Researcher: The target is an IrrE N-terminal-like domain-containing protein: MDLDKIAELFGVRVAETKDLHPDHHGMYIHHRRLILLRAGLDGWNYRSIFAHELAHAFYRDEVHGDTRAEKRANQWAAQLLISKDEYRAAELLHGPHPGAIAHELGVTPDVVKTWCDIFMRATIR

The starting binder is a nanobody, numbered sequentially along its chain: QLQLVESGGGLVQAGGSMRLSCAASRNVVDFIGGWHRQAPGKQRELVAKIFNGRTYQADSVKGRFTISRDNTKNTVYLQMNSLKVEDTAVYYCAAFDVKDFSAYWGQGTQVTVSS

Predicted starting complex, target first:
């Protein structure tokens, strides 16, 4: 999935900056339709953080620190980054190991765990 | 697996009106529908979008362009009024499926506004 094309479709600009608060790797500014990403993120963090901020753009989030909004954004981003077919293929290749699957898919392990919580929680273990 | 076909473009004099249509190959109720444009030498930009009855228009077209949707015809419309030479561009229909997280783009239609 080309995240830049999703940003374009949403009418959202993306910029990298060194001036983010140290605790934040990205943020979404709704009144400016702008995503800021920390400069120098590795590829896995870059994709995962970008998708998370796109979720805030999708939901039009304006309030910082909203736990419900953050959880919703994480769930949305996981579904954007990982299709069922992609997960199945990675699991067949590497086994059911979140770290190996995350490496294969170019996302963080937390994204894989979130994805699994969405789609596998109902089936036990 | 979704096809988008634009129609309605062409040549129009400044101050005139034109309506673009984007026909989808299937129901797009669960899609963000949108129109984008790209003028020569410029980046493609969002013009308008519609989702769940809510609309957005870029500041450059606010008050002149209106986006709408007819779900019975699987079609998204862009009504363009008070056209300016600056509106000359290739206009692209776009759709984002909110359930499958998939983006689709049409091939574009030329709109040329002459003074």
């Amino acid at each position: 999935m080309d995240l830049d094309k999703i940003a374009e479709l949403f009418g959202v600009r993306v910029a990298e900056t060194k001036d983010l608060h140290p605790d934040h790797h990205g943020m979404y500014i709704h009144h400016r339709r702008l995503i800021l990403l920390r400069a120098g993120l590795d590829g896995w963090n870059y994709r995962s953080i970008f998708a998370h901020e796109l979720a805030h753009a999708f939901y039009r989030d304006e309030v910082h620190g909203d736990t419900r909004a953050e959880k919703r954004a994480n769930q949305w981003a996981a579904q954007l980054l990982i299709s069922k077919d992609e997960y199945r293929a990675a699991e067949l290749l590497h086994g059911p190991h979140p770290g190996a699957i995350a490496h294969e898919l170019g996302v963080t392990p937390d994204v894989v765990k979130t994805w699994c919580d969405i789609f596998m929680r109902a089936t036990i273990r | 697996q979704l096809q988008l076909v634009e129609s309605g473009g062409g040549l129009v004099q400044a101050g005139g009106s034109m309506r673009l249509s984007c026909a989808a190959s299937r129901n797009v109720v669960d899609f963000i529908g949108g129109w984008h444009r790209q003028a020569p030498g410029k980046q493609r930009e969002l013009v308008a979008k519609i989702f769940n009855g809510r609309t957005y228009q870029a500041d450059s077209v606010k008050g002149r362009f209106t986006i709408s949707r007819d779900n019975t015809k699987n079609t998204v419309y862009l009504q363009m009024n008070s056209l300016k030479v600056e509106d000359t561009a290739v206009y692209y229909c776009a759709a984002f499926d909110v359930k499958d997280f998939s983006a689709y783009w049409g091939q574009g239609t030329q709109v040329t506004v002459s003074s």

Modeller: All structures and binding changes here are computed from predicted interfaces, not measured.

Researcher: The first variant changes binder phenylalanine 96 to tryptophan and phenylalanine 101 to tyrosine, both in the CDR3 loop. Phe96 rests against target Ile6, Leu9, Phe10 and Trp76, and Phe101 against target Trp76, Gln79 and Leu80. What happens?

Modeller: Predicted binding is much weaker than for the starting design, our reference until a variant improves on it. No reliable binding arrangement emerges. This largely hydrophobic, helical patch may not accept extra bulk or polarity, though neither mutation is isolated.

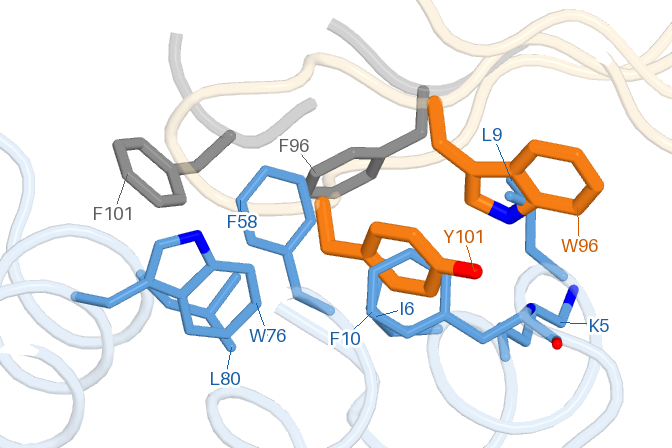
Phenylalanine 96 to tryptophan and phenylalanine 101 to tyrosine, overlaid on the reference pose near target Phe10 and Trp76, with old side chains gray, new ones orange and target residues blue. The close-ups each come from a single predicted structure, whose polar contacts are dashed; the text follows the consensus of the predictions, so the two can differ.

Researcher: Binder Lys49, in CDR2, hydrogen-bonds to the backbone of target Phe10. What about lysine 49 to tryptophan?

Modeller: Predicted affinity is far lower, and the binder's placement becomes uncertain. A bulky, rigid ring probably cannot reach that backbone as the slender lysine does.

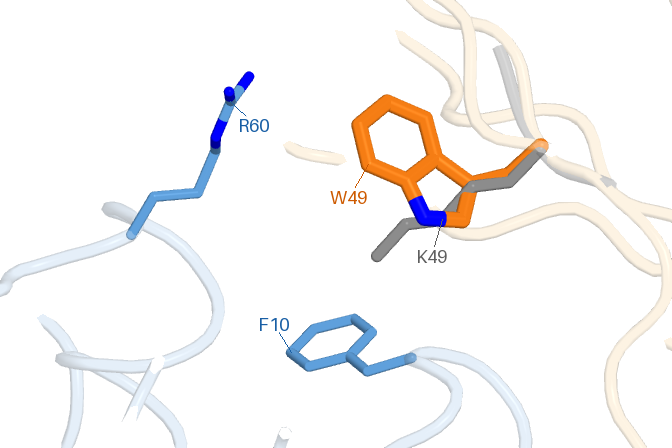
Lysine 49 to tryptophan, overlaid on the reference pose near target Phe10 and Arg60.

Researcher: And phenylalanine 96 to histidine with valine 98 to phenylalanine? In the binder's CDR3, Phe96 occupies the hydrophobic patch and Val98 touches target Phe58.

Modeller: That is a much poorer predicted binder, with no dependable pose. Histidine may be too polar for the patch, the new phenylalanine too large, or both.

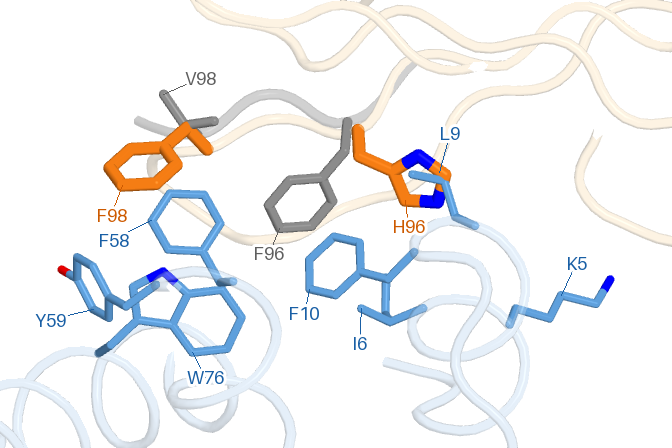
Phenylalanine 96 to histidine and valine 98 to phenylalanine, overlaid on the reference pose near target Phe10, Phe58 and Trp76.

Researcher: Binder Tyr56, in CDR2, lies against target Arg33, while binder Phe101 covers target Trp76, Gln79 and Leu80. What of tyrosine 56 to threonine with phenylalanine 101 to leucine?

Modeller: Predicted binding is far weaker, and the new contacts are uncertain. Each mutation removes a broad ring, so lost packing at either site could be responsible.

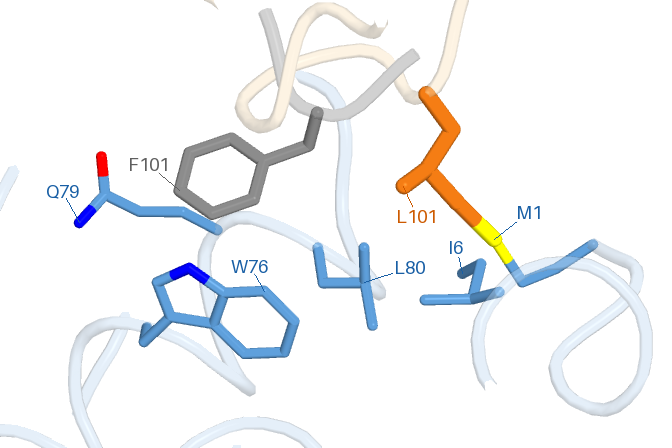
Phenylalanine 101 to leucine beside target Trp76, Gln79 and Leu80.

Researcher: Take arginine 54 to tryptophan with phenylalanine 96 to leucine. Binder Arg54, in CDR2, touches the similarly charged target Arg60, and binder Phe96 sits in the hydrophobic patch.

Modeller: This is expected to be a much weaker binder, and it cannot be placed reliably. Any relief from charge repulsion may be outweighed by tryptophan's bulk or the loss of the ring at 96.

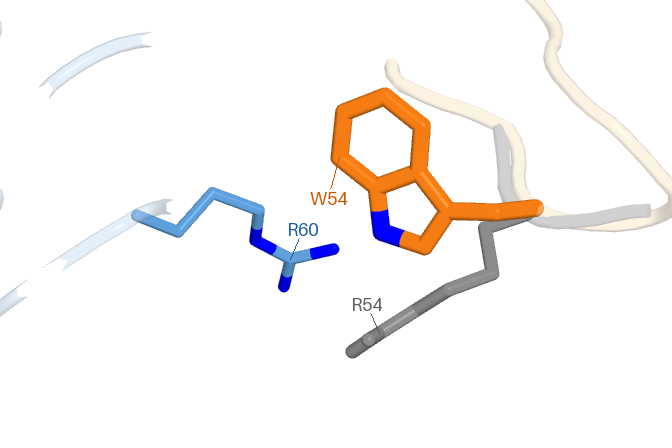
Arginine 54 to tryptophan, overlaid on the reference pose near target Arg60.

Researcher: What about tyrosine 56 to methionine alone, where the binder meets target Arg33?

Modeller: Predicted affinity is much lower, with no trustworthy pose. A flat ring can lie along arginine's flat charged group, and flexible methionine probably cannot supply that support.

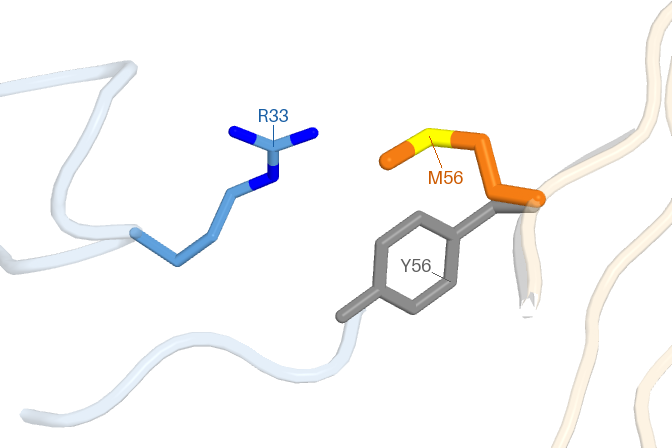
Tyrosine 56 to methionine, overlaid on the reference pose near target Arg33.

Researcher: Next come isoleucine 32 to valine in CDR1 and serine 102 to arginine in CDR3. Binder Ile32 contacts target Phe10 and Phe58, and binder Ser102 grazes target Met1.

Modeller: Predicted binding is essentially unchanged, so the reference stays. Val32 keeps target Phe58 but loses Phe10, and binder Arg102 finds no lasting partner. The lost contacts seem dispensable.

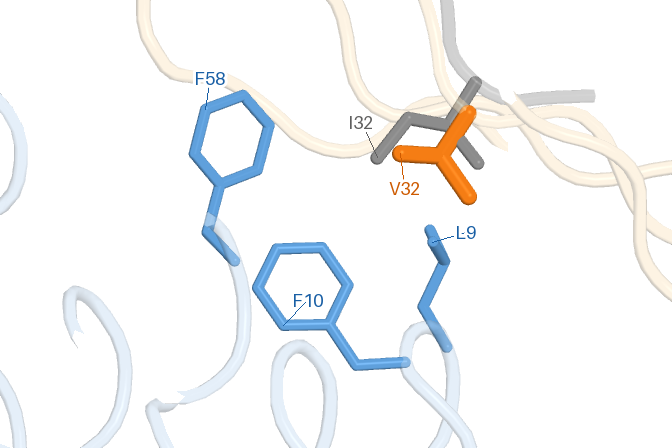
Isoleucine 32 to valine beside target Leu9, Phe10 and Phe58.

Researcher: Suppose isoleucine 32 to valine comes with phenylalanine 51 to tyrosine, in CDR2. Binder Ile32 touches target Phe10 and Phe58, and binder Phe51 only brushes the latter.

Modeller: This is a better predicted binder and becomes the reference, carrying both mutations forward. Tyr51 now sits against target Phe58, while Val32 hardly reaches it. The smaller valine may let the tyrosine settle closer, but the tyrosine's own effect is not isolated.

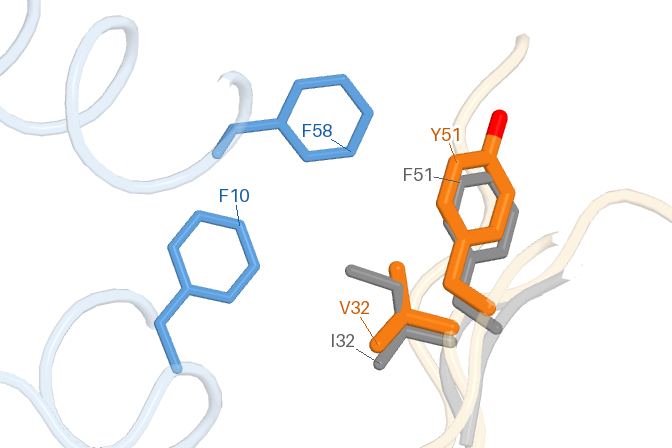
Isoleucine 32 to valine and phenylalanine 51 to tyrosine beside target Phe10 and Phe58.

Researcher: How about valine 98 to tyrosine with phenylalanine 101 to serine? The binder's valine meets target Phe58, and its phenylalanine meets target Trp76, Gln79 and Leu80.

Modeller: Predicted binding is far weaker than for the new reference, and the pose is unresolved. Serine probably leaves hydrophobic surface uncovered, and tyrosine may crowd position 98.

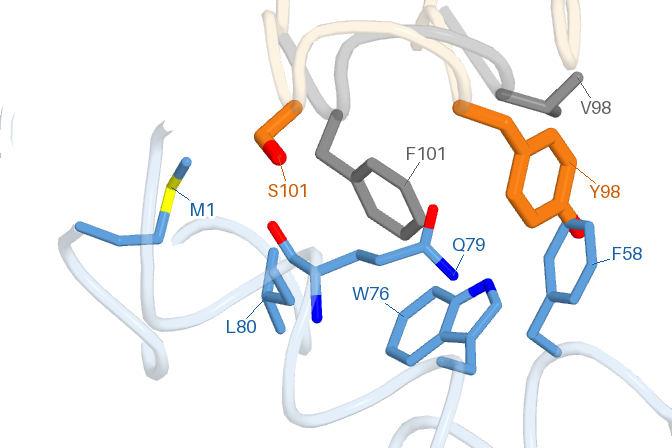
Valine 98 to tyrosine and phenylalanine 101 to serine, overlaid on the reference pose near target Phe58, Trp76 and Leu80.

Researcher: Binder Tyr51 leans on target Phe58, and binder Ala103, in CDR3, skims target Ile6 and Leu9. What do tyrosine 51 to alanine and alanine 103 to serine do?

Modeller: They give a much poorer predicted binder. Ala51 makes no consistent contact, and Ser103 grazes only target Leu9. Losing the ring is a plausible cause, though serine's polarity may contribute.

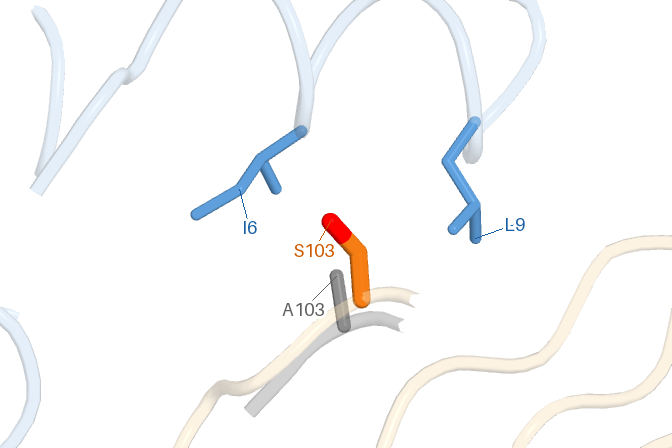
Alanine 103 to serine beside target Ile6 and Leu9.

Researcher: And lysine 49 to valine with valine 98 to isoleucine? Binder Lys49 bonds to the backbone of target Phe10, and binder Val98 touches target Phe58.

Modeller: Predicted affinity is far lower, and the binder sits differently. Val49 touches target Leu9, while Ile98 contacts target Phe10, Phe58 and Trp76, with a backbone hydrogen bond to that tryptophan. These additions apparently cannot offset the shifted pose or the missing lysine bond.

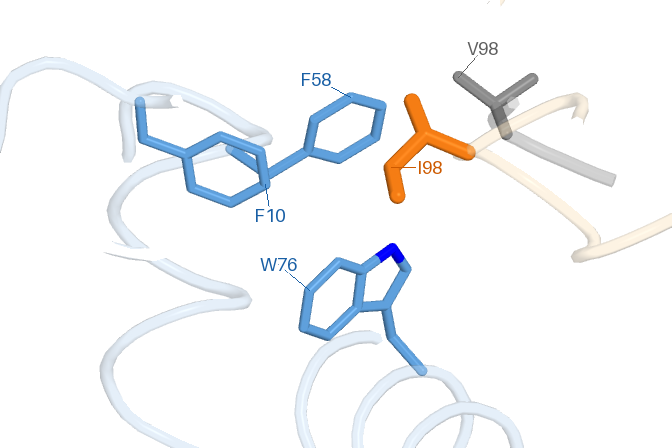
Valine 98 to isoleucine beside target Phe10, Phe58 and Trp76.

Researcher: Consider binder arginine 54 to histidine, next to target Arg60, with phenylalanine 96 to tyrosine, in the hydrophobic patch.

Modeller: The variant is expected to be a far weaker binder, with no clear placement. Burying tyrosine's hydroxyl could be costly, although the arginine's packing may also matter.

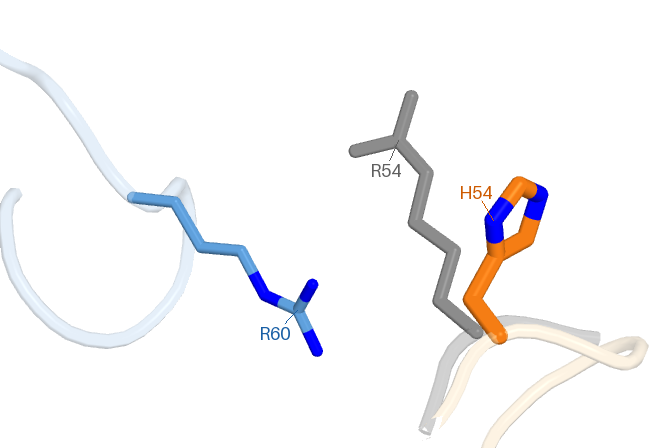
Arginine 54 to histidine, overlaid on the reference pose near target Arg60.

Researcher: What about tyrosine 56 to phenylalanine with phenylalanine 101 to valine? The binder's tyrosine lies on target Arg33, and its phenylalanine on target Trp76, Gln79 and Leu80.

Modeller: Predicted binding is much weaker, and the contacts cannot be assigned confidently. Valine may be too short to span its site, and the hydroxyl at 56 may also count.

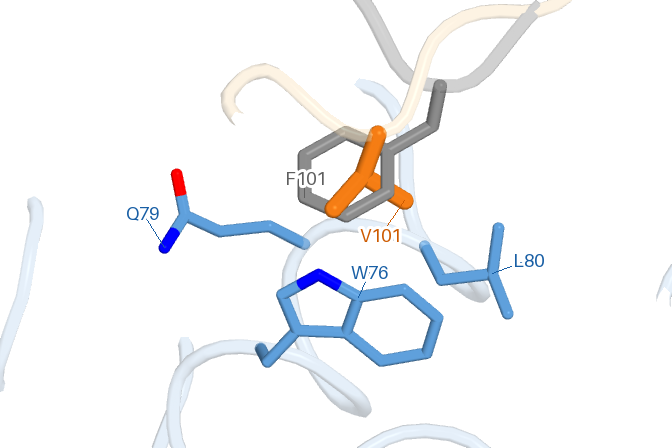
Phenylalanine 101 to valine beside target Trp76, Gln79 and Leu80.

Researcher: Binder Val28, in CDR1, has no regular target partner, while binder Val98 touches target Phe58. What follows from valine 28 to isoleucine with valine 98 to threonine?

Modeller: Predicted affinity is higher, and both mutations join the reference. Ile28 still lacks a partner, and Thr98, similar in shape to valine, still touches target Phe58. Binder His36 loses a hydrogen bond to the backbone of target Leu9. These contacts do not explain the gain.

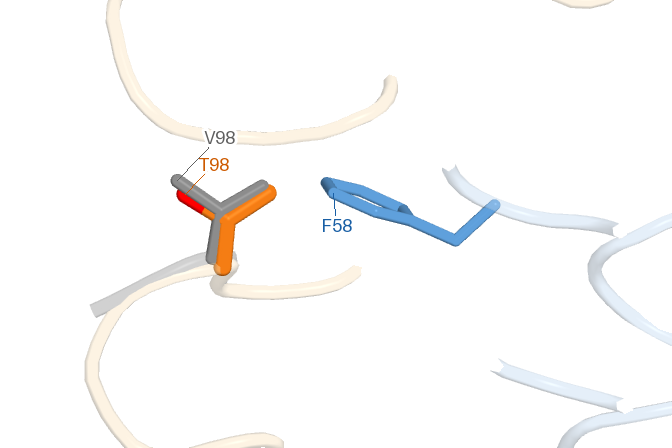
Valine 98 to threonine beside target Phe58.

Researcher: In the binder's CDR2, Tyr51 contacts target Phe58 and Thr55 just reaches target Arg60. How do tyrosine 51 to leucine and threonine 55 to glutamine fare?

Modeller: The result is a far poorer predicted binder. Both new residues keep those contacts, and binder Ala94 gains one with target Leu9, so the cause is unclear. Target Phe58 may prefer an aromatic neighbour, but the glutamine could also be responsible.

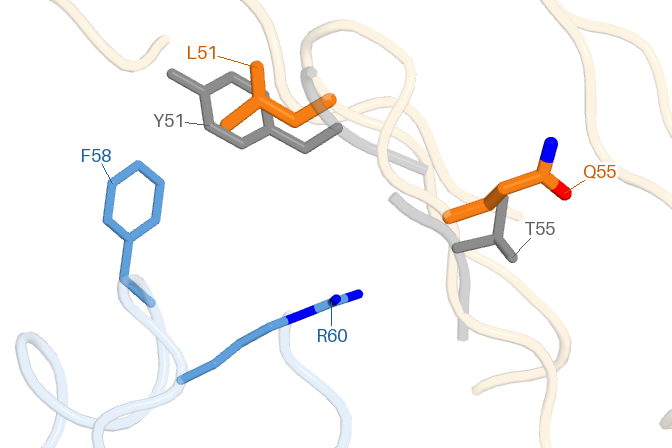
Tyrosine 51 to leucine and threonine 55 to glutamine beside target Phe58 and Arg60.

Researcher: What does phenylalanine 101 to arginine do alone, where the binder covers target Trp76, Gln79 and Leu80?

Modeller: It makes predicted binding much weaker. Arg101 keeps target Gln79 and Leu80 but loses Trp76, although binder Ala94 picks up target Leu9. A charged group probably substitutes poorly for a ring against tryptophan.

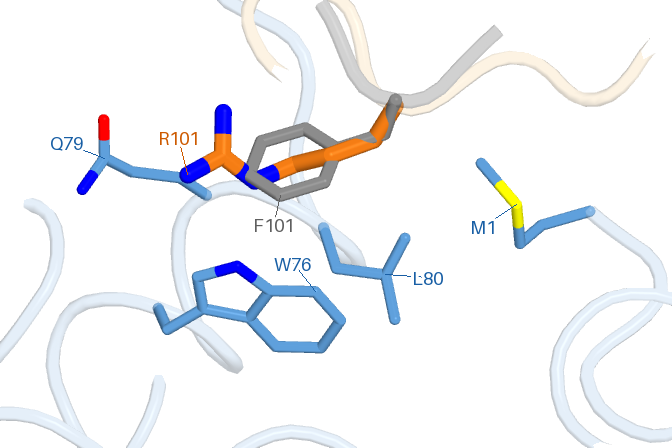
Phenylalanine 101 to arginine beside target Trp76, Gln79 and Leu80.

Researcher: And phenylalanine 96 to leucine together with phenylalanine 101 to arginine? Both binder rings touch target Trp76 and the patch around it.

Modeller: Predicted affinity is far lower than the reference's, and now no reliable pose appears. The arginine alone already has a large predicted cost, but the added uncertainty suggests that binder Phe96 helps fix the orientation.

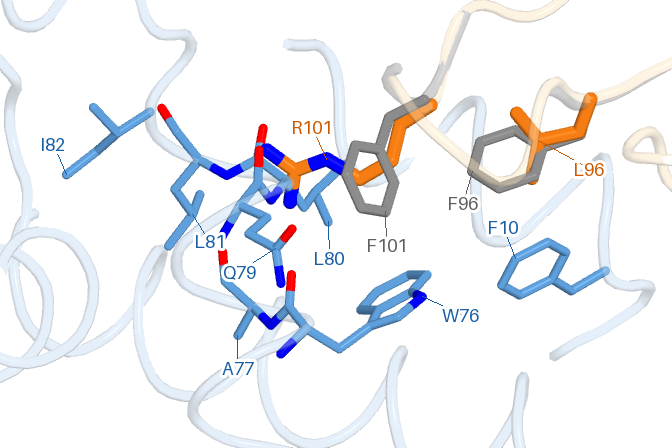
Phenylalanine 96 to leucine and phenylalanine 101 to arginine, overlaid on the reference pose near target Phe10, Trp76 and Leu80.

Researcher: How about binder phenylalanine 101 to glutamine, again replacing the ring on target Trp76, Gln79 and Leu80?

Modeller: That is expected to be a much weaker binder. Gln101 keeps those neighbours and hydrogen-bonds to the backbones of target Trp76 and Leu80. Elsewhere, binder Ala94 gains target Leu9, and binder Arg44 approaches the likewise positive target Lys5. The new bonds probably do not repay burying a polar group in place of a ring.

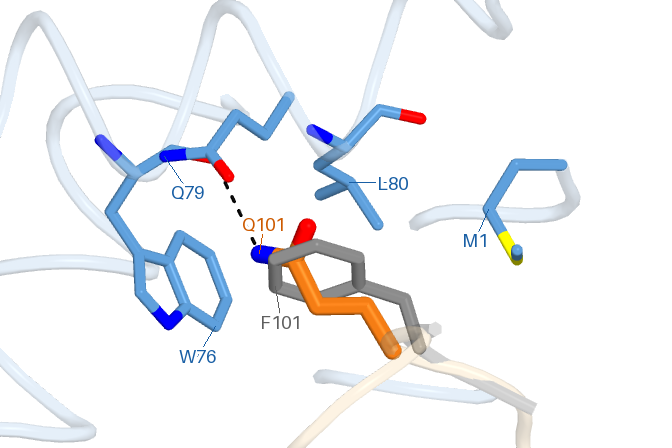
Phenylalanine 101 to glutamine beside target Trp76, Gln79 and Leu80.

Researcher: Binder Asp100, in CDR3, makes no persistent target contact. What about aspartate 100 to glycine?

Modeller: Predicted binding is stronger, and this becomes the reference. Gly100 has no lasting contact either, but binder Phe96 now reaches target Leu80, and binder Ala94 meets target Leu9. Glycine's flexibility, or the removal of a charge, may help the loop settle.

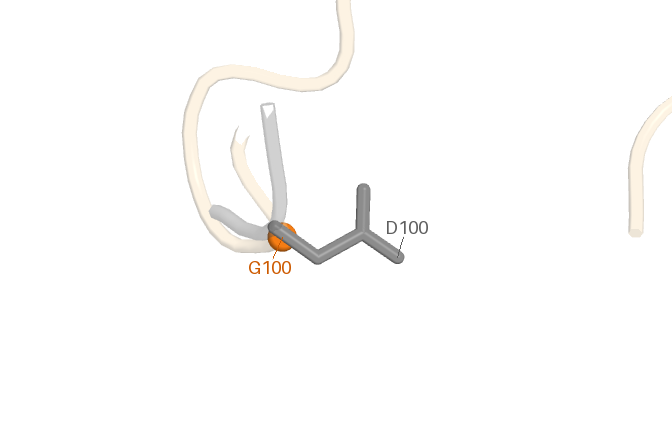
Aspartate 100 to glycine, with no target residue near enough to draw.

Researcher: Which design comes out best overall?

Modeller: That last reference, a far better predicted binder than the start, with a confidently modelled interface. It carries valine 28 to isoleucine, isoleucine 32 to valine, phenylalanine 51 to tyrosine, valine 98 to threonine and aspartate 100 to glycine.

Its sequence is: QLQLVESGGGLVQAGGSMRLSCAASRNIVDFVGGWHRQAPGKQRELVAKIYNGRTYQADSVKGRFTISRDNTKNTVYLQMNSLKVEDTAVYYCAAFDTKGFSAYWGQGTQVTVSS

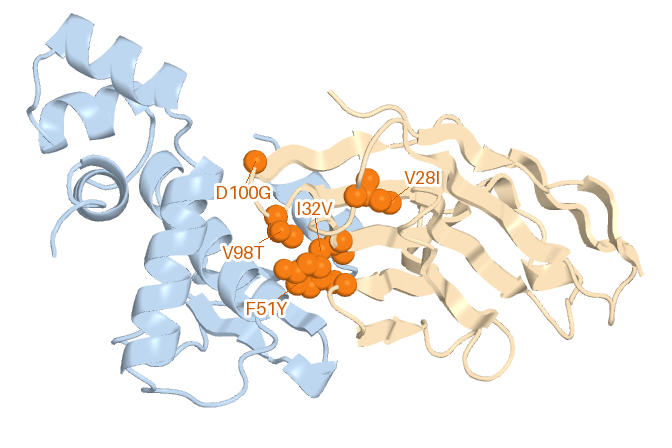
The final complex, with the target pale blue, the binder pale orange and side chains that differ from the start as orange spheres.

Researcher: So what does this target want from a binder?

Modeller: The predictions favor phenylalanines at binder positions 96 and 101, together covering target Ile6, Leu9, Phe10, Trp76, Gln79 and Leu80, though only 101 is varied alone. They also favor lysine at 49 to bond with the backbone of target Phe10, and tyrosine at 56 against target Arg33. Around target Phe58, the preferred combination is an aromatic Tyr51 with compact Val32 and Thr98, and glycine suits position 100 in the loop.

The binder's framework also takes part, although no variant probes it: His36 hydrogen-bonds to the backbone of target Glu8, Arg44 forms a salt bridge with that glutamate, Ala94 and Trp105 rest on target Leu9, and Leu46 on target Gly11.

The predictions argue against charged or polar replacements at 101, against replacing binder Lys49, Tyr56 or Phe96, and, less certainly, against enlarging 98 or removing the ring at 51. Extra contacts alone do not ensure stronger predicted binding.